The target was the putative N-acetyltransferase YvbK from Alphaproteobacteria.

Target sequence: MSVIIRRINDEDKEAVFQLLADRWAGPEMLLDGEIVDASSLPGYVAYAGNDLVGLVTLIKRESEWEILTLDSLSRWGGTGTLLLNAVVDEAKASGINRLTVRTSNDNLDAFRFYQRRGFRLERIAQGVIDAEREKKPEIPLRGDYGIEIRDEVLFARSL

Starting minibinder sequence: MEELARRIHRALLRAALEYMRRHGVDESILQFFQQQASQSLQPWAPPEVRLERLERIYDVFLAKGVLTPEQARQLAAELEELRRRIAR

Predicted starting complex, target first:
Amino acid sequence: MSVIIRRINDEDKEAVFQLLADRWAGPEMLLDGEIVDASSLPGYVAYAGNDLVGLVTLIKRESEWEILTLDSLSRWGGTGTLLLNAVVDEAKASGINRLTVRTSNDNLDAFRFYQRRGFRLERIAQGVIDAEREKKPEIPLRGDYGIEIRDEVLFARSL
Amino acid sequence: MEELARRIHRALLRAALEYMRRHGVDESILQFFQQQASQSLQPWAPPEVRLERLERIYDVFLAKGVLTPEQARQLAAELEELRRRIAR
Repeated sequence: MSVIIRRINDEDKEAVFQLLADRWAGPEMLLDGEIVDASSLPGYVAYAGNDLVGLVTLIKRESEWEILTLDSLSRWGGTGTLLLNAVVDEAKASGINRLTVRTSNDNLDAFRFYQRRGFRLERIAQGVIDAEREKKPEIPLRGDYGIEIRDEVLFARSL
Repeated sequence: MEELARRIHRALLRAALEYMRRHGVDESILQFFQQQASQSLQPWAPPEVRLERLERIYDVFLAKGVLTPEQARQLAAELEELRRRIAR
């Protein structure tokens, strides 16, 4: 069964909301100290038949777009890439010259995923998670692979 | 294995939502869950990393009293089963 990628529209809203609720505990995401409703953002959906199997949501800034969420429910390894390609194609057509995404320093699998797809490490906000932990001590000291969770890493792809 | 990981994720989510219904919204619990959950279900991460993420959520929820004793026991058993499946 092939996967169909298309832009999010009004008929997708319920399915998108449910995916975000099931995977993220709701559509509300914290970005730069502000609450963003990811279910109201532009982006792309991936369907296998009638099943929503992937989602990418975007923050569209003046000269760059940021990937806020990228979800793949398919055990097929290519859905995330298909969603990303759709975003890249639209960004180029819209005159956008870069695409960004953020992750924590311990998420080495995201490092591999994005770098293999043309993203480069651009900025490290060292200690930003350490500072957040002072306010929210429940943020664990160690994450993936036993790596201390300390920094936010920005990846960027020139378009 | 994907089905069990997904079931554990949803059980942790339900526990957090039930906790917040009783005690009011706890933004730190929600943000913590979201930070970890976005990573725990992504298929490109190795199974053992996904298990580690679920275990981190469980440990924090246990320490903060988010889980009832029954939820804690059931989730601990499911996490151990997932660990056994990954070790195979």

All structures and binding changes described here were predicted computationally, not observed in experiments.

Adding p.His9Phe to the starting design, the first baseline, was predicted to weaken binding. In the binder's first helix, His9 had hydrogen-bonded to the backbone of target Asp22 and rested against target Arg23. The variant could not be placed reliably on the target and was dropped. A phenyl ring cannot form that hydrogen bond, which may explain the loss.

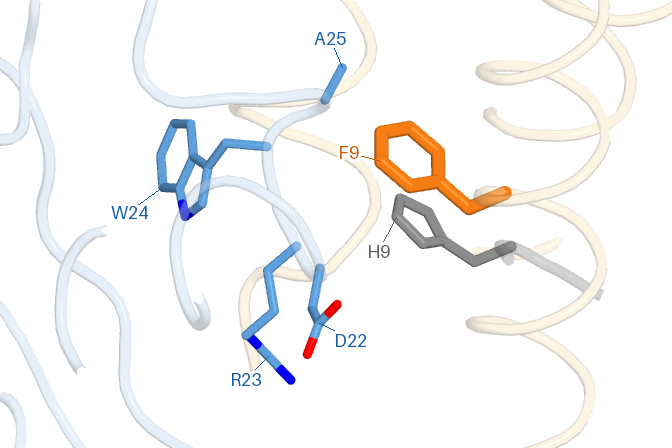
The p.His9Phe site, with the old side chain in gray, the new one in orange and target Asp22, Arg23, Trp24 and Ala25 in blue. The close-ups each come from a single predicted structure, whose polar contacts are dashed; the discussion ignores those that don't recur across predictions.

For p.Gln36Leu, p.Ser38Lys and p.Pro46Glu together, predicted binding was far lower, and the baseline stood. Binder Ser38 had lain against target Trp24 and binder Pro46 against target Asp109, while binder Gln36 only grazed target Pro140. No dependable complex emerged. A long lysine may have crowded the tryptophan, or the glutamate may have repelled the aspartate, but neither was tested alone.

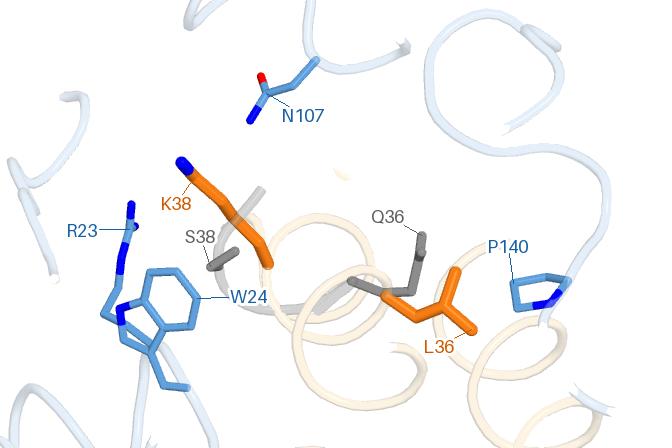
Replacements p.Ser38Lys and p.Gln36Leu with target Arg23, Trp24, Asn107 and Pro140.

The next variant carried p.Val60Ala and was modelled as a looser binder than the baseline, so it was discarded. Val60, in the binder's third helix, had made only marginal contact with target Glu138, and the variant's position on the target was uncertain. So light a contact did not explain the loss.

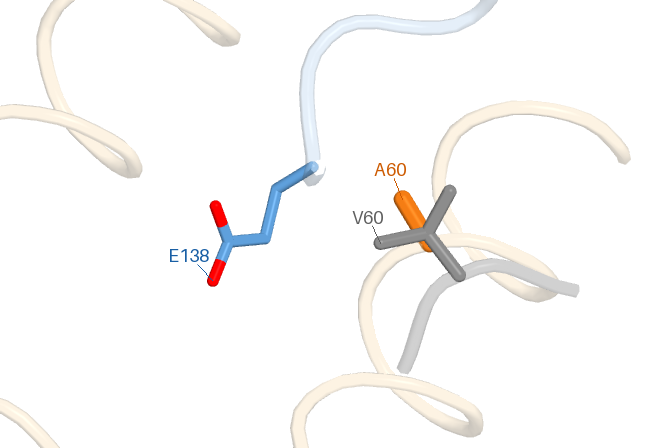
Replacement p.Val60Ala with target Glu138.

Introducing p.Arg53Lys was expected to leave binding about the same, and the baseline was kept. Lysine preserved the salt bridge from the binder's third helix to target Asp144 but lost the hydrogen bond to target Asn107. Elsewhere, binder Gln31 gained a hydrogen bond to target Glu132. The retained positive charge, perhaps helped by this new bond, appeared sufficient.

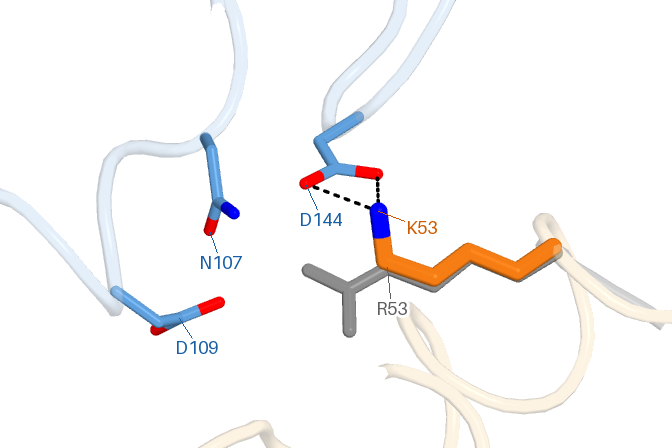
Replacement p.Arg53Lys with target Asn107, Asp109 and Asp144.

For p.His9Lys, p.Gln34Tyr and p.Pro46Phe, computed binding fell steeply, and none was retained. Gln34, in the binder's second helix, had hydrogen-bonded to the backbone of target Trp24 and Glu28, an arrangement that a bulky tyrosine would probably struggle to reproduce. The other replacements altered residues facing target Asp22, Arg23 and Asp109. With simultaneous changes and no trustworthy structure, the cause remained unresolved.

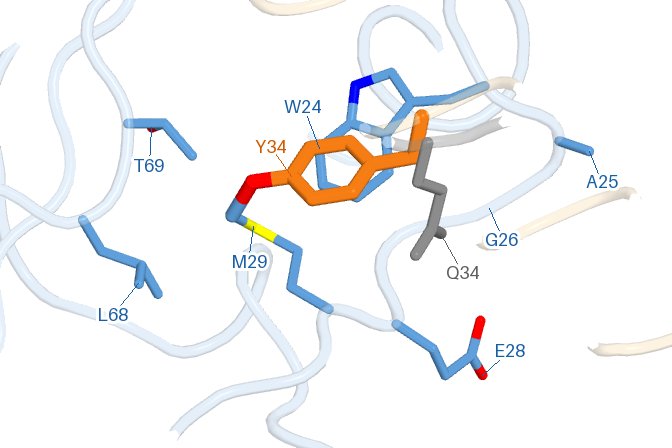
Replacement p.Gln34Tyr with target residues including Trp24, Glu28 and Met29.

The pair p.Ser28Gly and p.Phe32Thr was evaluated next and gave a tighter predicted binder, which became the baseline. In the binder's second helix, Gly28 gave up the serine's hydrogen bond to target Glu138, while Thr32 kept the phenylalanine's contact with target Pro140 but not with Glu138. Binder Gln31 gained a hydrogen bond to target Glu132 and binder Val60 met target Pro140, although binder Glu52 lost its bond to the backbone of target Tyr145. Smaller side chains may have let the helix settle better against the target loop around Glu138.

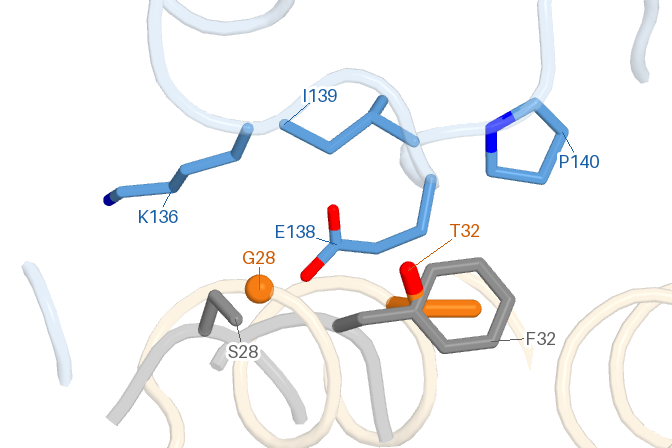
Replacements p.Phe32Thr and p.Ser28Gly with target Lys136, Glu138, Ile139 and Pro140.

Adding p.His9Tyr, p.Asp26Arg, p.Gln36Arg and p.Val49Ile was predicted to make binding much weaker, and the set was rejected. Binder Asp26 had sat near the like charge of target Glu138, binder Gln36 had brushed target Pro140 and Ile149, and binder Val49 had leaned on target Asp144 and Tyr145. The new contacts could not be established. Any relief of charge repulsion was apparently outweighed, possibly in part by the loss of binder His9.

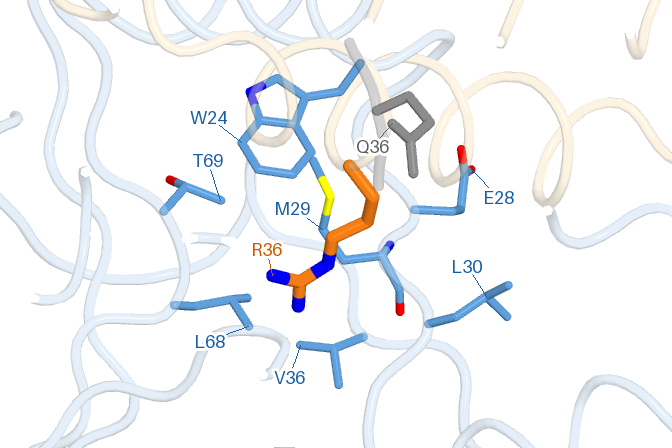
Replacement p.Gln36Arg, overlaid on the earlier design's pose, with target residues including Trp24, Glu28, Met29 and Leu30.

For p.Asp26Asn, predicted binding was higher, and the variant became the baseline. In the loop between the binder's first two helices, a carboxylate close to target Glu138 became a similarly sized neutral amide that hydrogen-bonded to it. Turning repulsion into attraction was the likely benefit. Binder Thr32 also gained a hydrogen bond to the backbone of target Glu138, and binder Gln39 one to target Asn107, while binder Gln31 lost contact with target Leu30.

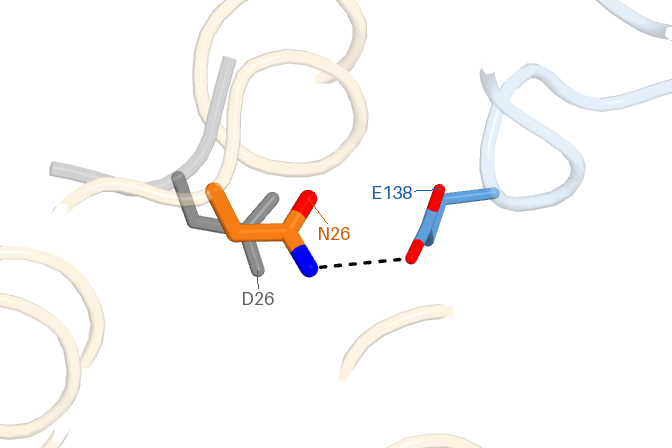
Replacement p.Asp26Asn with target Glu138.

A variant combining p.Arg6Gln, p.Thr32Val and p.Arg56Tyr was modelled as a far looser binder than the baseline and was set aside. Binder Arg6 had lacked a stable partner, but binder Arg56 had formed a salt bridge with target Asp144, bonded to the backbone of target Gly143 and contacted target Pro140. No reliable binding mode was found. Tyrosine lacks the arginine's charge and valine lacks the threonine's hydroxyl, so lost polar interactions were a plausible cause.

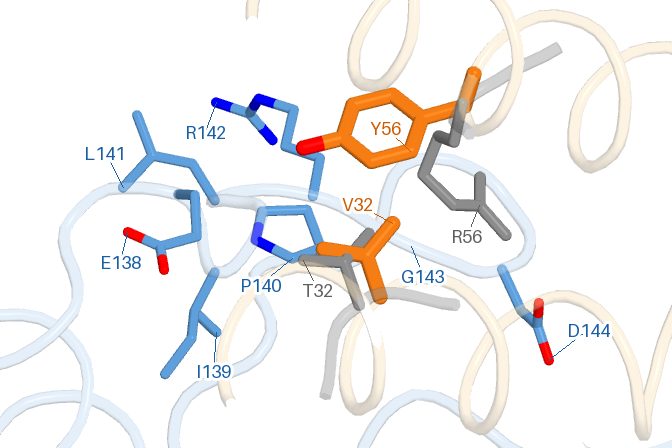
Replacements p.Arg56Tyr and p.Thr32Val with the target segment from Glu138 to Asp144.

Introducing p.Glu2Lys, p.Leu41Phe and p.Lys64Gln was expected to weaken binding greatly, leaving the baseline unchanged. Binder Leu41 had rested on target Arg23 and binder Lys64 on target Glu138, whereas binder Glu2 had no persistent contact. The variant's placement was unresolved. A larger ring beside the arginine, or the removal of positive charge beside the glutamate, could have contributed.

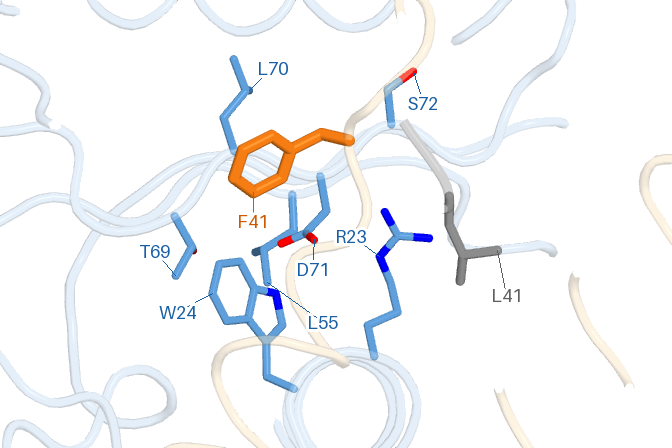
Replacement p.Leu41Phe, overlaid on the earlier design's pose, with target residues including Arg23, Trp24 and Leu70.

For p.Thr32Ile, p.Arg53Glu and p.Val60Ile, computed binding was lower, and the baseline was retained. The binder sat differently, with its Ile32 against target Ser104, Ile129 and Glu152 instead of Glu138 and Pro140, and its Ile60 without a steady partner. Binder Glu53 bonded to the backbone of target Tyr145 but put a negative charge beside target Asp144, where the salt bridge had been. Because lysine had been tolerated there, charge reversal was a reasonable suspect.

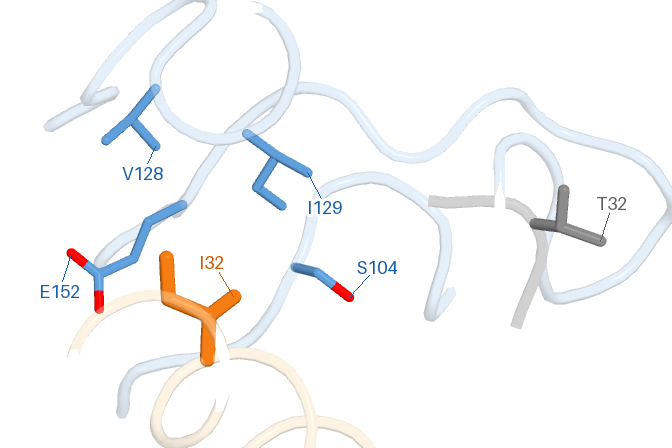
Replacement p.Thr32Ile, with the old binder overlaid on the new pose, beside target Ser104, Val128, Ile129 and Glu152.

Evaluation of p.Arg6Tyr, p.Gln35Met and p.Lys64Arg gave a tighter predicted binder, and all three were carried forward. Binder Met35 packed against target Ile139, which the glutamine had only skimmed. Binder Tyr6 made a glancing contact with target Asp22, and binder Arg64 stayed against target Glu138, as the lysine had. The hydrophobic pairing of methionine with isoleucine offered a possible explanation, although it was not isolated.

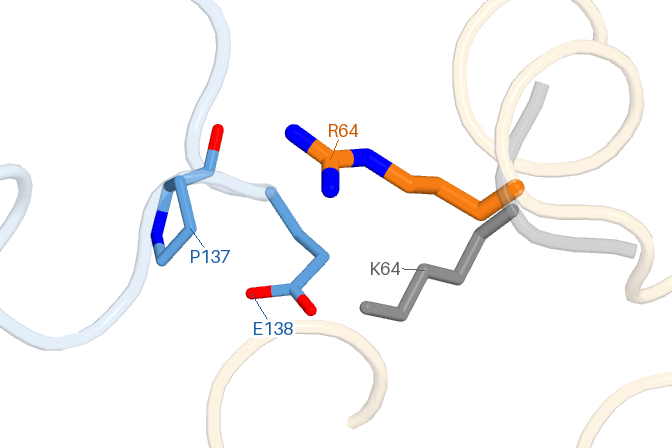
Replacement p.Lys64Arg with target Pro137 and Glu138.

Adding p.Met20Arg, p.Ile29Leu, p.Ser38Ala and p.Ile57Val was predicted to tighten binding, giving a new baseline. Binder Arg20 hydrogen-bonded to the backbone of target Ala25, whereas the methionine had made no lasting contact. Binder Leu29 and Ala38 preserved the packing against target Glu138 and Trp24, respectively. Binder position 57 remained unengaged, and binder Arg56 lost contact with target Pro140. The added bond may have helped, as may the preference of leucine and alanine for helices.

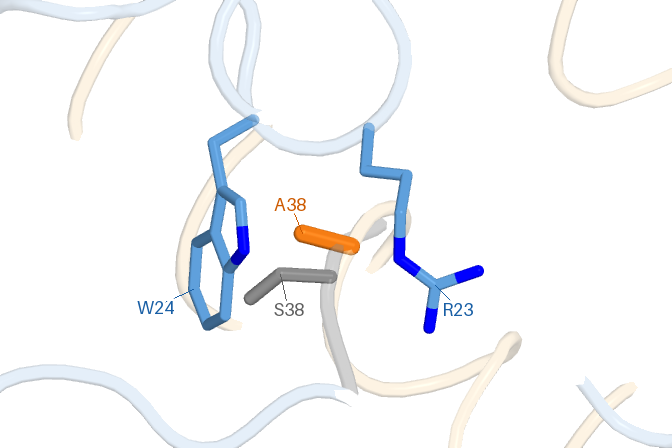
Replacement p.Ser38Ala with target Arg23 and Trp24.

For p.Leu13Ile, p.Gln31Trp and p.Phe33Glu, predicted binding was far lower, and the variant was discarded. Binder Trp31 spread across target Leu30, Ile129, Ile139, Pro140 and Ile149 but forfeited the glutamine's hydrogen bonds to target Glu132 and Lys136. Binder Glu33 kept the phenylalanine's contact with target Ala25 but not Trp24, and binder Ile13 exchanged target Asp22 for Arg23. The broader hydrophobic contact apparently could not offset the lost bonds and a charge placed at a nonpolar site.

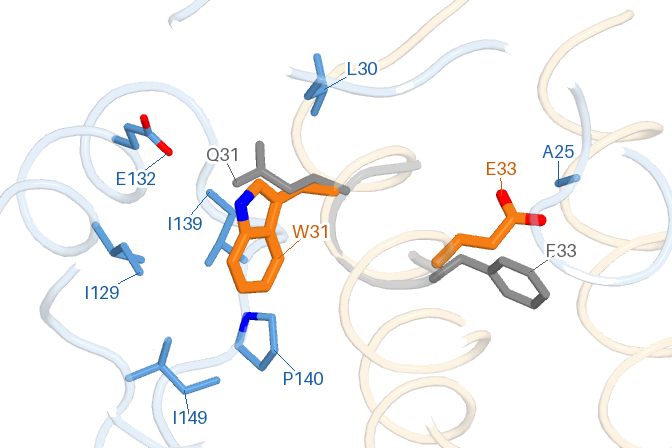
Replacements p.Gln31Trp and p.Phe33Glu with target residues including Ala25, Leu30, Glu132 and Ile139.

The variant with p.Ala11Glu, p.Thr32Phe, p.Gln39Arg and p.Arg64Gln was modelled as a much looser binder than the baseline and was not kept. Binder Phe32 still touched target Pro140 but lost the hydrogen bond to the backbone of target Glu138. Binder Gln64 lost contact with target Pro137 and offered no positive charge to Glu138. Binder Arg39 gained a hydrogen bond to target Thr103, and binder position 11 stayed unengaged. A poorer fit around target Glu138 probably dominated, despite new contacts from binder Arg56 and Val60 nearby.

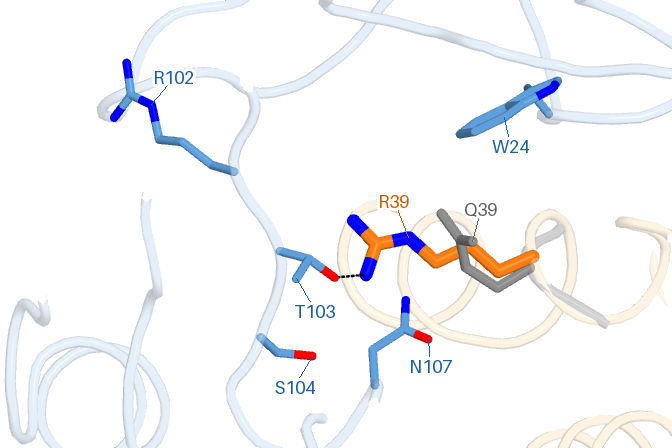
Replacement p.Gln39Arg with target Trp24, Arg102, Thr103, Ser104 and Asn107.

Introducing p.Leu13Tyr and p.Asn26Glu was expected to make binding far weaker, and the baseline stood. Binder Glu26 replaced the hydrogen bond to target Glu138 with a like-charge pairing, resembling that of the earlier aspartate. Binder Tyr13 bonded to the backbone of target Ala21 but left target Asp22. Binder Glu27 and Leu30 also lost contact with target Leu30, and binder Gln34 with target Met29. Renewed repulsion probably contributed, though the bulkier tyrosine may also have displaced the interface.

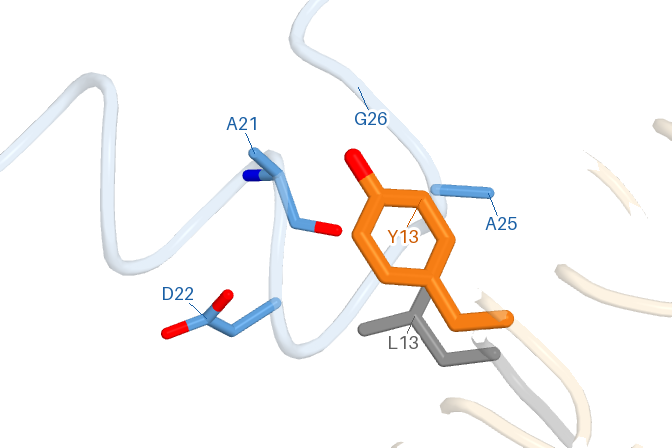
Replacement p.Leu13Tyr with target Ala21, Asp22, Ala25 and Gly26.

The best design carried p.Arg6Tyr, p.Met20Arg, p.Asp26Asn, p.Ser28Gly, p.Ile29Leu, p.Phe32Thr, p.Gln35Met, p.Ser38Ala, p.Ile57Val and p.Lys64Arg. It was predicted to bind far better than the starting design, and its interface was modelled with confidence.

Final sequence: MEELAYRIHRALLRAALEYRRRHGVNEGLLQTFQMQAAQSLQPWAPPEVRLERLERVYDVFLARGVLTPEQARQLAAELEELRRRIAR

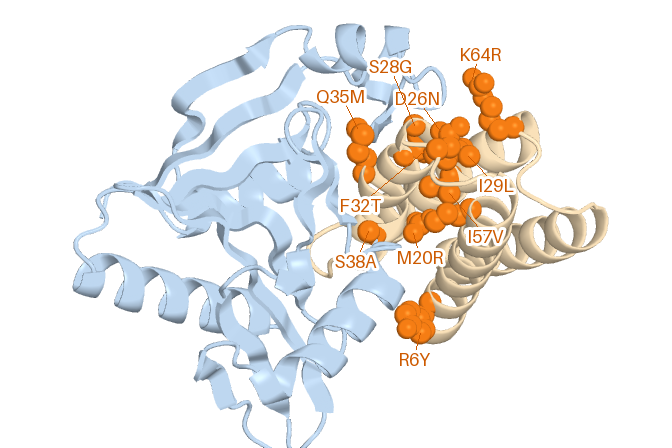
The final complex, with the target in pale blue, the binder in pale orange and side chains that differ from the start as orange spheres.

Overall, the predictions favored a binder that complemented the target loop containing Glu138 and Asp144. Near target Glu138, this meant a neutral hydrogen-bonding amide at binder position 26, the only gain traced to a single replacement, along with a small polar threonine at 32 and a positive residue at 64. Target Asp144 was matched by arginine or lysine at binder position 53 and arginine at 56. Binder Gln31 supplied hydrogen bonds to target Glu132 and Lys136, and binder Met35 gave target Ile139 a nonpolar partner.

Along the target stretch from Asp22 to Glu28, the favored design bonded to the backbone through binder His9, Arg20 and Gln34. It packed there through the binder's leucines at 13 and 41, an aromatic ring at 33 and a small residue at 38. Binder Arg10, Gln42 and Trp44 also made contacts but were never varied. The predictions disfavored acidic side chains facing target Glu138 or Asp144, loss of binder His9 and shortening of binder Val60 to alanine. Variants with larger hydrophobic or aromatic residues at binder positions 31, 32, 34 or 56 also fared poorly, although that evidence came from combined replacements.